# Side-chain replacements in a minibinder against a Photobacterium AraC effector-binding domain

The target was an AraC effector-binding domain-containing protein from Photobacterium, possibly a single domain of it.

Target sequence: MQKETLAAGWLAYVEVTGPYGENYKPALQTLFSWAGKKGLEGGQCIFVYLDDVETTSPQDCRTRVGVTVPEGTSTDGVIALMHLPGGEYATLRKQVTDESQYAPYWQQLNQELSAVSSLSIDGERPCFELYHSVDEENDICDTSFCIPVK

Starting binder: SMSFFRILRILMRMGKAVRKRAEEEGFSEEQIQELLYRAVNNFFENFAGDDGDERRALREFEETIESLFREMQ

In silico complex, binder last:
Amino acid sequence: MQKETLAAGWLAYVEVTGPYGENYKPALQTLFSWAGKKGLEGGQCIFVYLDDVETTSPQDCRTRVGVTVPEGTSTDGVIALMHLPGGEYATLRKQVTDESQYAPYWQQLNQELSAVSSLSIDGERPCFELYHSVDEENDICDTSFCIPVK
Amino acid sequence: SMSFFRILRILMRMGKAVRKRAEEEGFSEEQIQELLYRAVNNFFENFAGDDGDERRALREFEETIESLFREMQ
């Protein structure tokens, strides 16, 4: 785990309601076809997790599947905009090779953060995954798992 | 069907590859955006839900990309 300062940015997204890890495919189709049509396919992919699984029923959990966009980007219909806050985050950066690794890495980050008495979760900002790059030849996503801290 | 993880990797790589090639072939920005829109939708309509041989589906998708380039010229 590292503590790092991340810059604020803008995210164009499609919101998915339901159990985390499920039913993201229609959101990806809508988001990436929109991004392609707008010339915005080059942004970073970010999955924002709005709800705590310990206090929220799986059917009510909200994921925002998004790409970073320039300030002033217009969106319509199902595509929405959010400001993704900057500031201090506890991060775990991993070379993810299979989707079964996401839950264990989130658990590892939460466990490591809970052991640091000088840091606390900032409940006013969301958790997210940041996809830095992909290596299709080696089936790798270079991914940061991010928890906002104060 | 393909996992969301593999779909995401394909989409992220495809966007860059298609744009780079279209620019090299002299396509206008409007043509590039239409290519990307069609490529993404064709992928989901024909290949992302395929429960069969994933490598064959990806080869067939690459052939579809070639066809889209020819149609746009």
């Amino acid at each position: 785990m590292q503590k790092e300062t991340l810059a604020a940015g803008w995210l164009a997204y499609v919101e998915v309601t339901g159990p985390y890890g499920e039913n993201y495919k229609p959101a990806l189709q809508t988001l990436f076809s929109w991004a392609g049509k707008k010339g915005l396919e080059g942004g970073q992919c970010i999955f924002v997790y709005l709800d705590d699984v310990e206090t929220t029923s799986p059917q009510d959990c909200r994921t925002r599947v998004g790409v970073t966009v320039p300030e002033g980007t217009s969106t319509d219909g199902v595509i929405a905009l959010m400001h993704l806050p900057g500031g201090e985050y506890a991060t775990l950066r991993k070379q993810v090779t299979d989707e079964s690794q996401y839950a264990p890495y989130w658990q590892q980050l939460n466990q490591e953060l809970s052991a640091v008495s000088s840091l606390s979760i900032d409940g006013e900002r969301p958790c997210f995954e940041l996809y830095h790059s992909v290596d299709e030849e080696n089936d790798i996503c270079d991914t940061s798992f991010c928890i906002p801290v104060k | 069907s393909m996992s969301f993880f593999r779909i995401l990797r394909i989409l992220m790589r495809m966007g860059k590859a298609v744009r780079k090639r279209a620019e090299e072939e002299g396509f206008s920005e409007e043509q590039i955006q239409e290519l990307l829109y069609r490529a993404v939708n064709n992928f989901f309509e024909n290949f992302a839900g395929d429960d069969g041989d994933e490598r064959r589906a990806l080869r067939e998708f690459e052939e579809t990309i070639e066809s889209l380039f020819r149609e746009m010229q």

All structures and effects on binding were computed from a predicted model of the interface, not measured.

## The binder's first helix and nearby contacts

Round 1 changed binder Phe5 to Ile, Met12 to Tyr and Arg19 to Glu. Phe5 had lain against target Val96 through Glu99, Tyr102 and Cys141, Met12 against Phe32, Tyr131 and Val134, and Arg19 had paired with Glu41. Predicted binding was much weaker. Ile5 lost target Thr97 and Cys141, Tyr12 left both aromatic rings, and the salt bridge disappeared. Poorer packing and like charges probably both contributed.

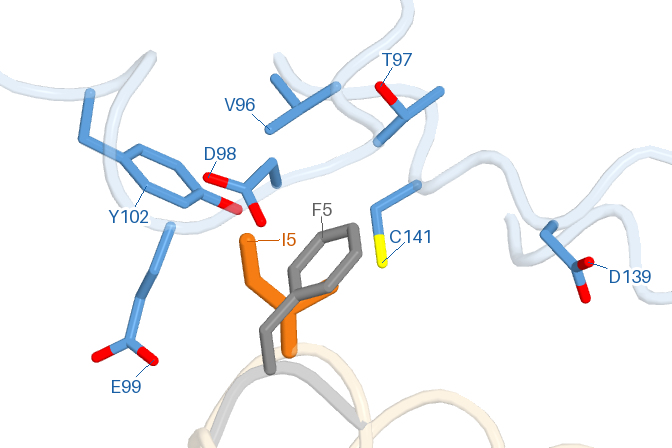
Phe5 to Ile near target Val96, Tyr102 and Cys141, with the old side chain gray, the new one orange and target residues blue. Here and below, any dashes link polar atoms that lie close in one sampled model; the description keeps to bonds found in a majority of the models.

Round 2 made Ser1 to Gln, Arg9 to Tyr and Ala48 to Leu. Ser1 had hydrogen-bonded to target Lys25, which Ala48 grazed, and Arg9 had formed salt bridges with Glu136 and Asp139. The modelled interaction got far weaker. Gln1 lost the hydrogen bond and Tyr9 kept only target Val134, suggesting that a neutral ring suited this acidic patch poorly.

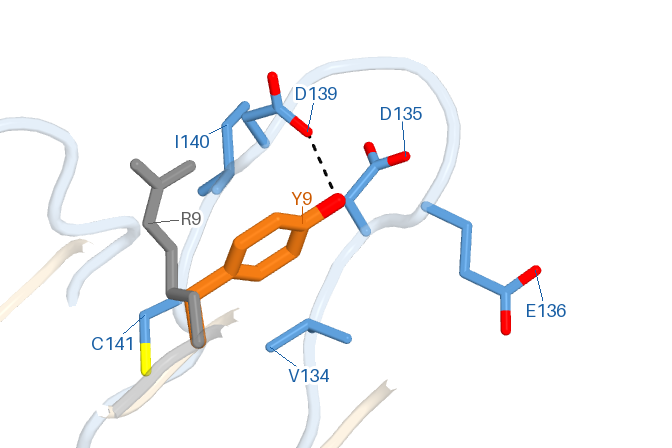
Arg9 to Tyr beside target Val134, Glu136 and Asp139.

In round 3 the replacements were Leu8 to Arg, Gln33 to His and Ala48 to Ile. Leu8 had nestled among target Phe32, Cys45, Phe47 and Tyr131, Gln33 had rested on Lys37 through Gly39, and Ala48 had brushed Lys25. The set was predicted to weaken binding greatly. No reliable pose emerged, plausibly because a charge was forced into a hydrophobic pocket.

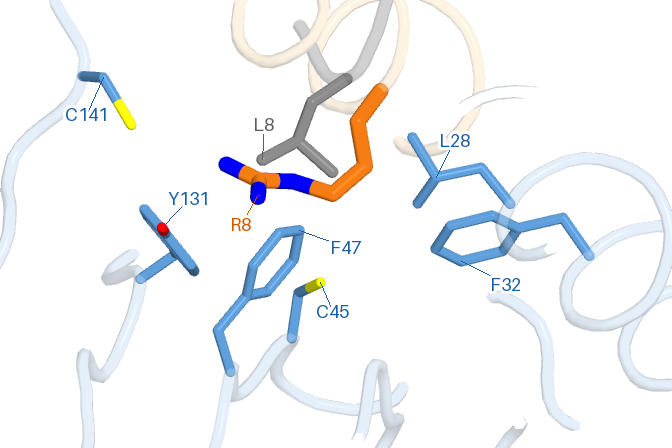
Leu8 to Arg among target Phe32, Phe47 and Tyr131.

Round 4 combined Arg6 to Lys, Arg9 to His and Phe44 to Gln. Both arginines had approached target Asp139, Arg6 only marginally, while Phe44 had covered Lys25, Leu28 and Gln29. This was expected to hurt severely. The binder could not be placed with confidence, perhaps because it gave up a charge pair and an aromatic contact together.

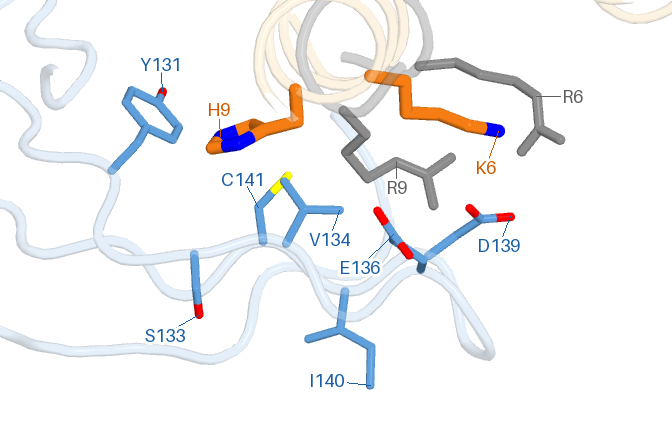
Arg9 to His and Arg6 to Lys near target Glu136 and Asp139.

## The aromatic pocket and the periphery

Round 5 introduced Phe4 to Trp, Gly15 to Pro and Tyr37 to Glu. Phe4 had sat among target Tyr24, Phe47, Glu99 and Tyr102, Gly15 had skimmed Glu41, and Tyr37 had leaned on Ser33 and Lys37. Predicted binding was stronger, and this design became the parent. Trp4 added a hydrogen bond to target Glu99, Pro15 packed against Glu41, and Glu37 stayed beside Lys37. Tryptophan's ring NH may suit an aromatic pocket with an acidic edge, although no replacement was tested alone.

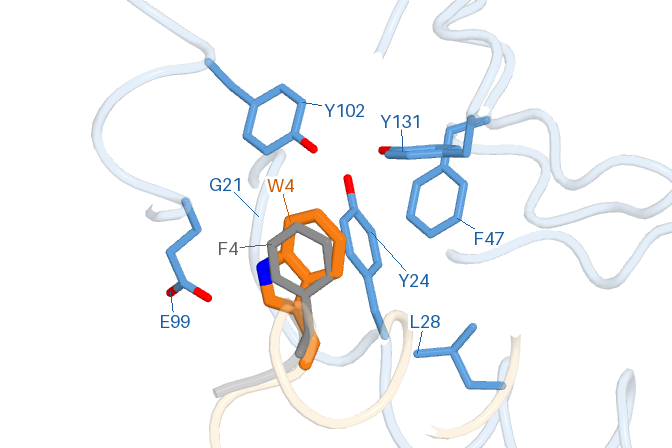
Phe4 to Trp among target Tyr24, Phe47, Glu99 and Tyr102.

Round 6 made Arg13 to Lys, Ala48 to Ile and Phe69 to Ile. Only Arg13 had steadily touched the target, at Val134 and Glu136. The modelled interaction got stronger, and all three were carried into the new parent. Lys13 kept only target Val134, Ile48 grazed Lys25 and Ile69 made no lasting contact, so the contacts did not explain the gain.

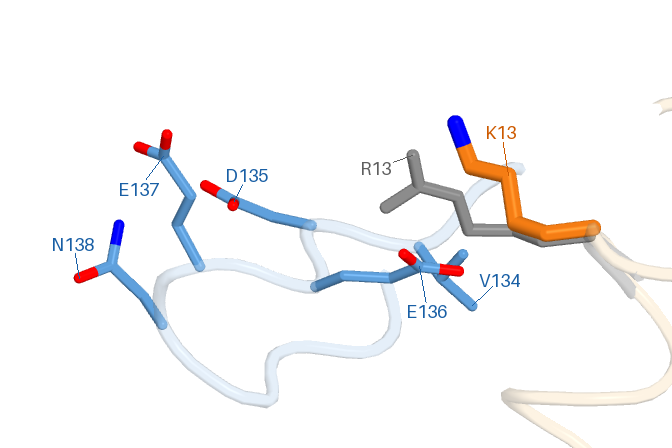
Arg13 to Lys near target Val134 and Glu136.

## Contacts around target Lys25, Glu41 and Asp139

Round 7 changed Met2 to Leu, Ile7 to Val and Leu36 to Lys. The first two had contacted target Lys25, and Leu36 had lain on Gly36 and Glu41. The variant was expected to be a much weaker binder. Those contacts survived and Lys36 gained a salt bridge to target Glu41, but binder Trp4 lost its hydrogen bond to Glu99. The cause remained unclear.

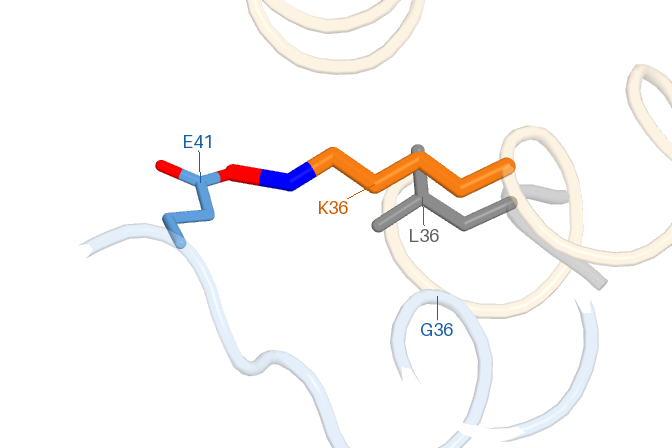
Leu36 to Lys beside target Gly36 and Glu41.

Round 8 tried Phe5 to Gln, Arg9 to Gln and Glu29 to Gln. Phe5 had filled the site by target Val96 and Tyr102, Arg9 had paired with Asp139, and Glu29 had barely reached Gly39. Predicted binding was weaker. Gln5 hydrogen-bonded to target Tyr102 and the Val96 backbone but packed less broadly, and Gln9 made no salt bridge. The new bonds apparently did not offset these losses.

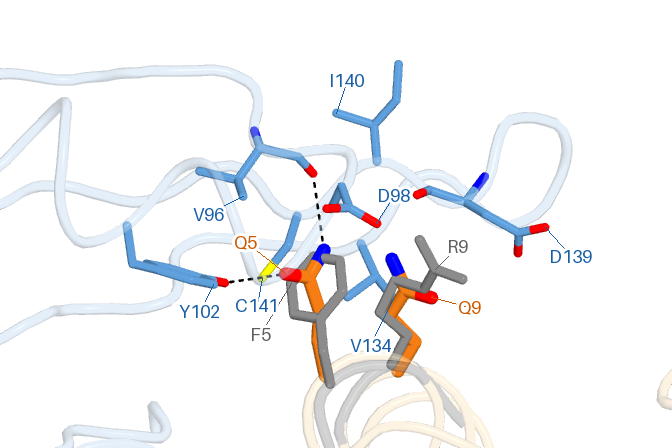
Phe5 to Gln and Arg9 to Gln near target Val96, Tyr102 and Asp139.

Round 9 joined Ile7 to Val and Leu36 to Lys with Glu24 to Ala. Ile7 had touched target Lys25, Leu36 had touched Gly36 and Glu41, and Glu24 had no steady partner. The combination was predicted to weaken binding. Lys36 again paired with target Glu41, while binder Pro15 lost its packing there, hinting that the lysine disturbed its neighbours.

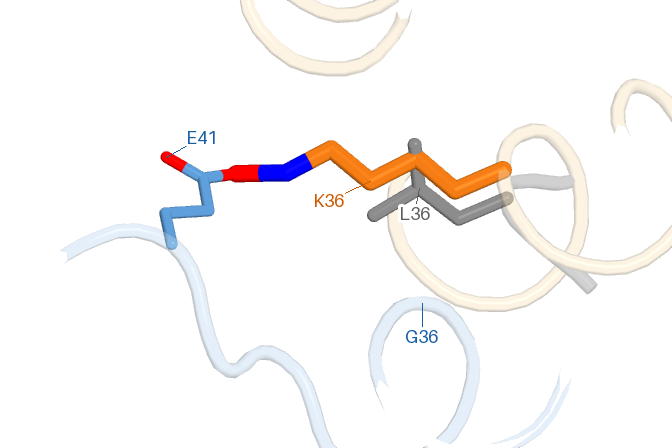
Leu36 to Lys with target Gly36 and Glu41.

Round 10 made Leu11 to Phe, Arg19 to Asp and Gln33 to Ser. These residues had contacted target Leu28 and Phe32, Glu41, and Lys37 through Gly39, respectively. The modelled interaction got much weaker. Asp19 and Ser33 lost contact, and Phe11 reached target Glu41 and Cys45 while binder Leu8 lost Phe32 and Phe47. Crowding by the ring and the missing salt bridge were plausible causes.

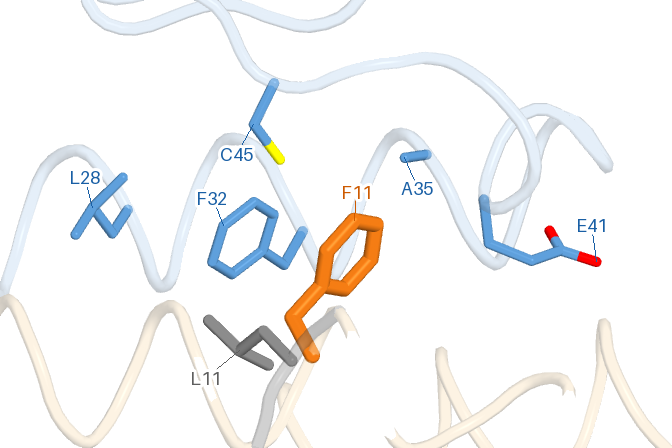
Leu11 to Phe near target Leu28, Phe32 and Cys45.

## The binder's second helix and the flanking sites

Round 11 brought Ser1 to Asn, Asn41 to Pro and Glu45 to Ala. Ser1 had hydrogen-bonded to target Lys25, Asn41 had bonded to Gln29 and Ser33, and Glu45 had brushed Gln29. These replacements were expected to hurt badly. Those hydrogen bonds all vanished, and proline may also have distorted the helix.

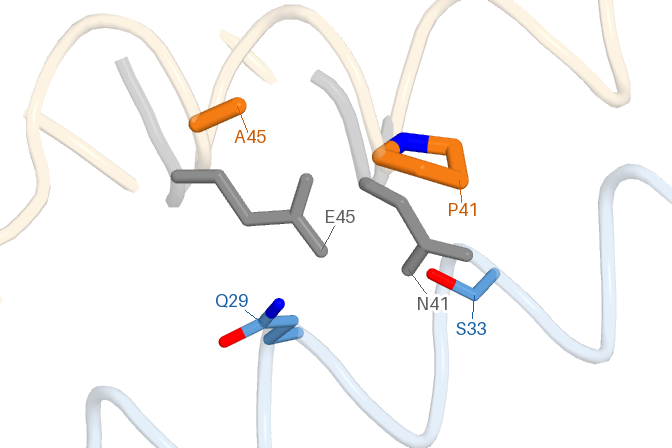
Asn41 to Pro and Glu45 to Ala opposite target Gln29 and Ser33.

Round 12 changed Val18 to Ala, Gln33 to Gly and Leu68 to Ile. Only Gln33 had engaged the target, along Lys37 through Gly39. Predicted binding was essentially unchanged, and the parent was kept. Gly33 made only faint contact, while binder Lys13 and Lys16 gained contacts that may have compensated.

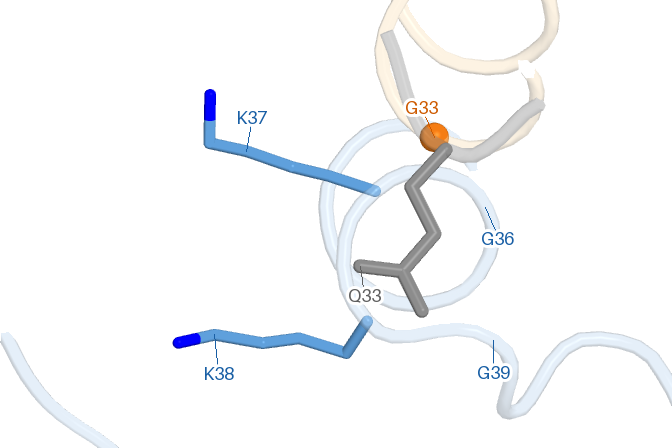
Gln33 to Gly near target Lys37, Lys38 and Gly39.

Round 13 combined Trp4 to Glu, Arg9 to Lys and Phe44 to Ile. Trp4 had occupied the aromatic pocket, Arg9 had bound the side chain and backbone of target Asp139, and Phe44 had spanned Lys25, Leu28 and Gln29. Predicted binding was far weaker. Glu4 turned toward target Asn23 through Lys25, Lys9 kept the salt bridge but not the backbone bond, and Ile44 retained only Gln29. Losing both rings was the likely main cost.

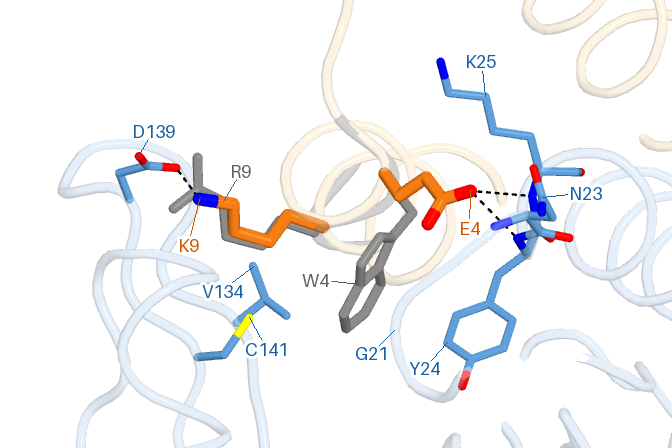
Trp4 to Glu and Arg9 to Lys with target Tyr24, Lys25 and Asp139.

In round 14, Gln33 to Gly accompanied Phe27 to Met and Glu45 to Asp. Gln33 had lain along target Lys37 through Gly39, Glu45 had grazed Gln29, and Phe27 had no steady contact. The modelled interaction stayed about level, leaving the parent in place. Gly33 again shed most of its packing while binder Glu37 paired with target Lys37, suggesting that the glutamine was dispensable.

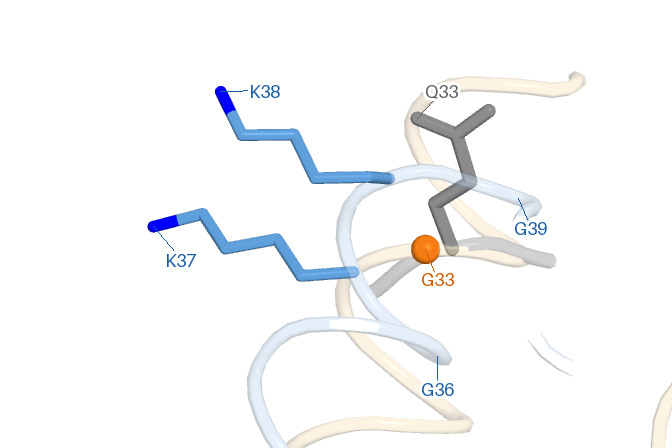
Gln33 to Gly beside target Gly36 through Gly39.

Round 15 made Glu24 to Ala, Gln33 to Gly and Leu36 to Lys. Glu24 had lacked a partner, while the other two had covered target Gly36 through Gly39 and Glu41. The design was expected to be a weaker binder. Lys36 traded packing on target Glu41 for a salt bridge, and binder Trp4 lost its bond to Glu99. Since Gly33 had been tolerated and every Lys36 variant fared worse, the lysine was the likeliest cause.

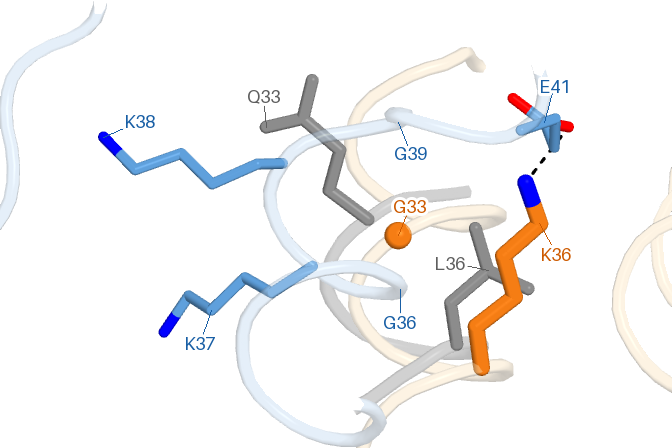
Leu36 to Lys and Gln33 to Gly near target Gly36, Lys37 and Glu41.

Round 16 tried Lys16 to Arg, Leu36 to Met and Glu37 to Thr. Lys16 had skimmed target Glu41 and Gly42, Leu36 had rested on Gly36 and Glu41, and Glu37 on Lys37. The modelled interaction got weaker. Met36 kept both contacts, but Thr37 touched the target only lightly, and binder Leu8, Arg19 and Asn41 each lost contacts, possibly through a shift in pose.

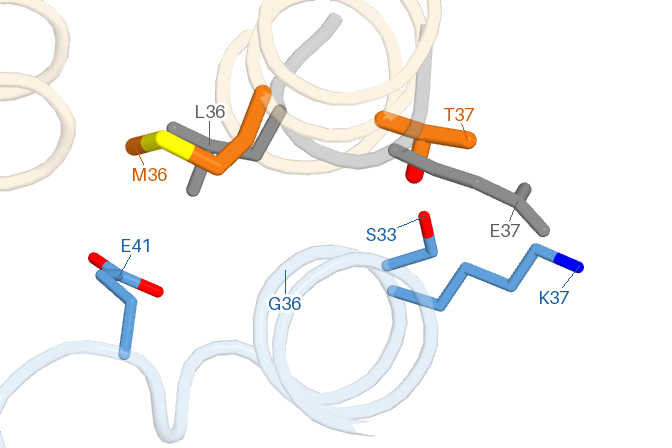
Leu36 to Met and Glu37 to Thr near target Gly36, Lys37 and Glu41.

Round 17 changed Ser3 to Gln, Gln33 to Glu and Phe44 to Tyr. Ser3 had grazed target Lys25 and Glu99, Gln33 had met Lys37 through Gly39, and Phe44 had covered Leu28 and its neighbours. This was predicted to weaken binding sharply. No dependable pose was found. The added hydroxyl may have fitted poorly, but its effect was not isolated.

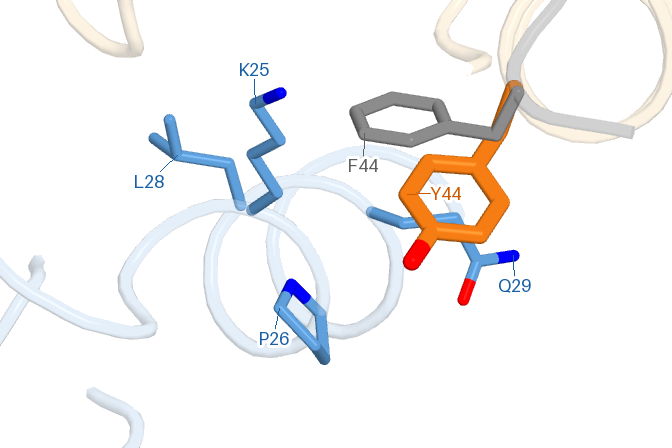
Phe44 to Tyr beside target Lys25, Leu28 and Gln29.

Round 18 made Ser1 to Lys, Val40 to Ile and Phe44 to Pro. Ser1 had bonded to target Lys25, Val40 had touched Phe32 and Ser33, and Phe44 had spanned Lys25, Leu28 and Gln29. Predicted binding was much weaker. Ile40 kept its contacts, but Lys1 lost the hydrogen bond and Pro44 scarcely reached the target. The missing ring and a strained helix probably contributed.

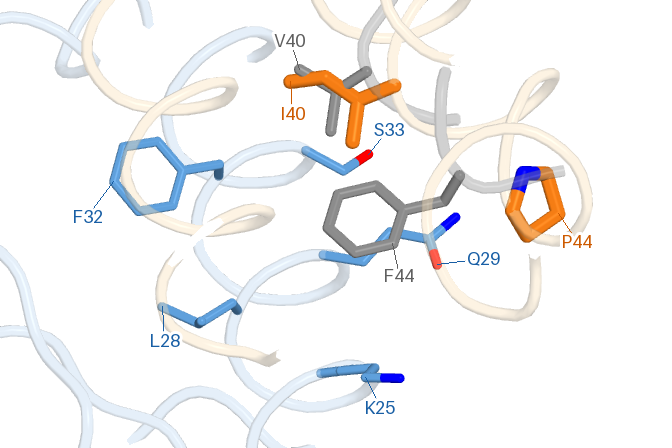
Val40 to Ile and Phe44 to Pro facing target Leu28, Gln29 and Phe32.

## The interface as a whole

The best design came from round 6 and was expected to bind more strongly than the start. It carried Phe4 to Trp, Arg13 to Lys, Gly15 to Pro, Tyr37 to Glu, Ala48 to Ile and Phe69 to Ile.

Final binder: SMSWFRILRILMKMPKAVRKRAEEEGFSEEQIQELLERAVNNFFENFIGDDGDERRALREFEETIESLIREMQ

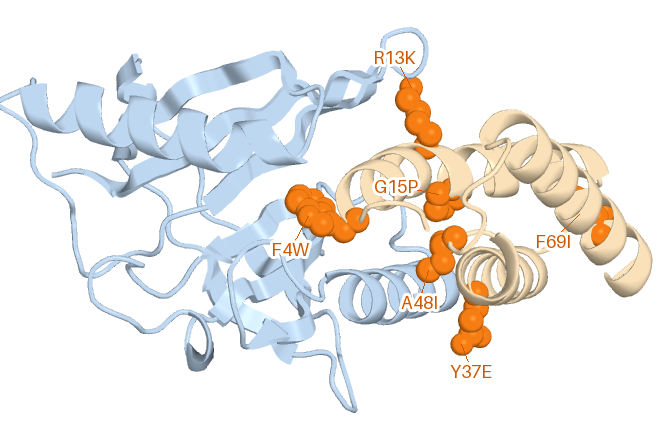
The final complex, with the target pale blue, the binder pale orange and side chains that differ from the start as orange spheres.

Because replacements came in groups, preferences at single positions were inferred. The predictions favored a hydrophobic core on the binder: Trp4 against target Tyr24, Phe47 and Glu99, Phe5 against Val96 and Tyr102, Leu8 and Leu11 against Phe32, Met12 against Tyr131, and Phe44 against Leu28. Around it they favored arginines at binder positions 9 and 19, facing target Asp139 and Glu41, hydrogen bonds from Ser1 and Asn41, and leucine at 36. Binder position 33 tolerated glycine. The predictions disfavored charged or polar replacements in the core, acids at 19, lysine at 36 despite its salt bridge, and proline at 41 or 44.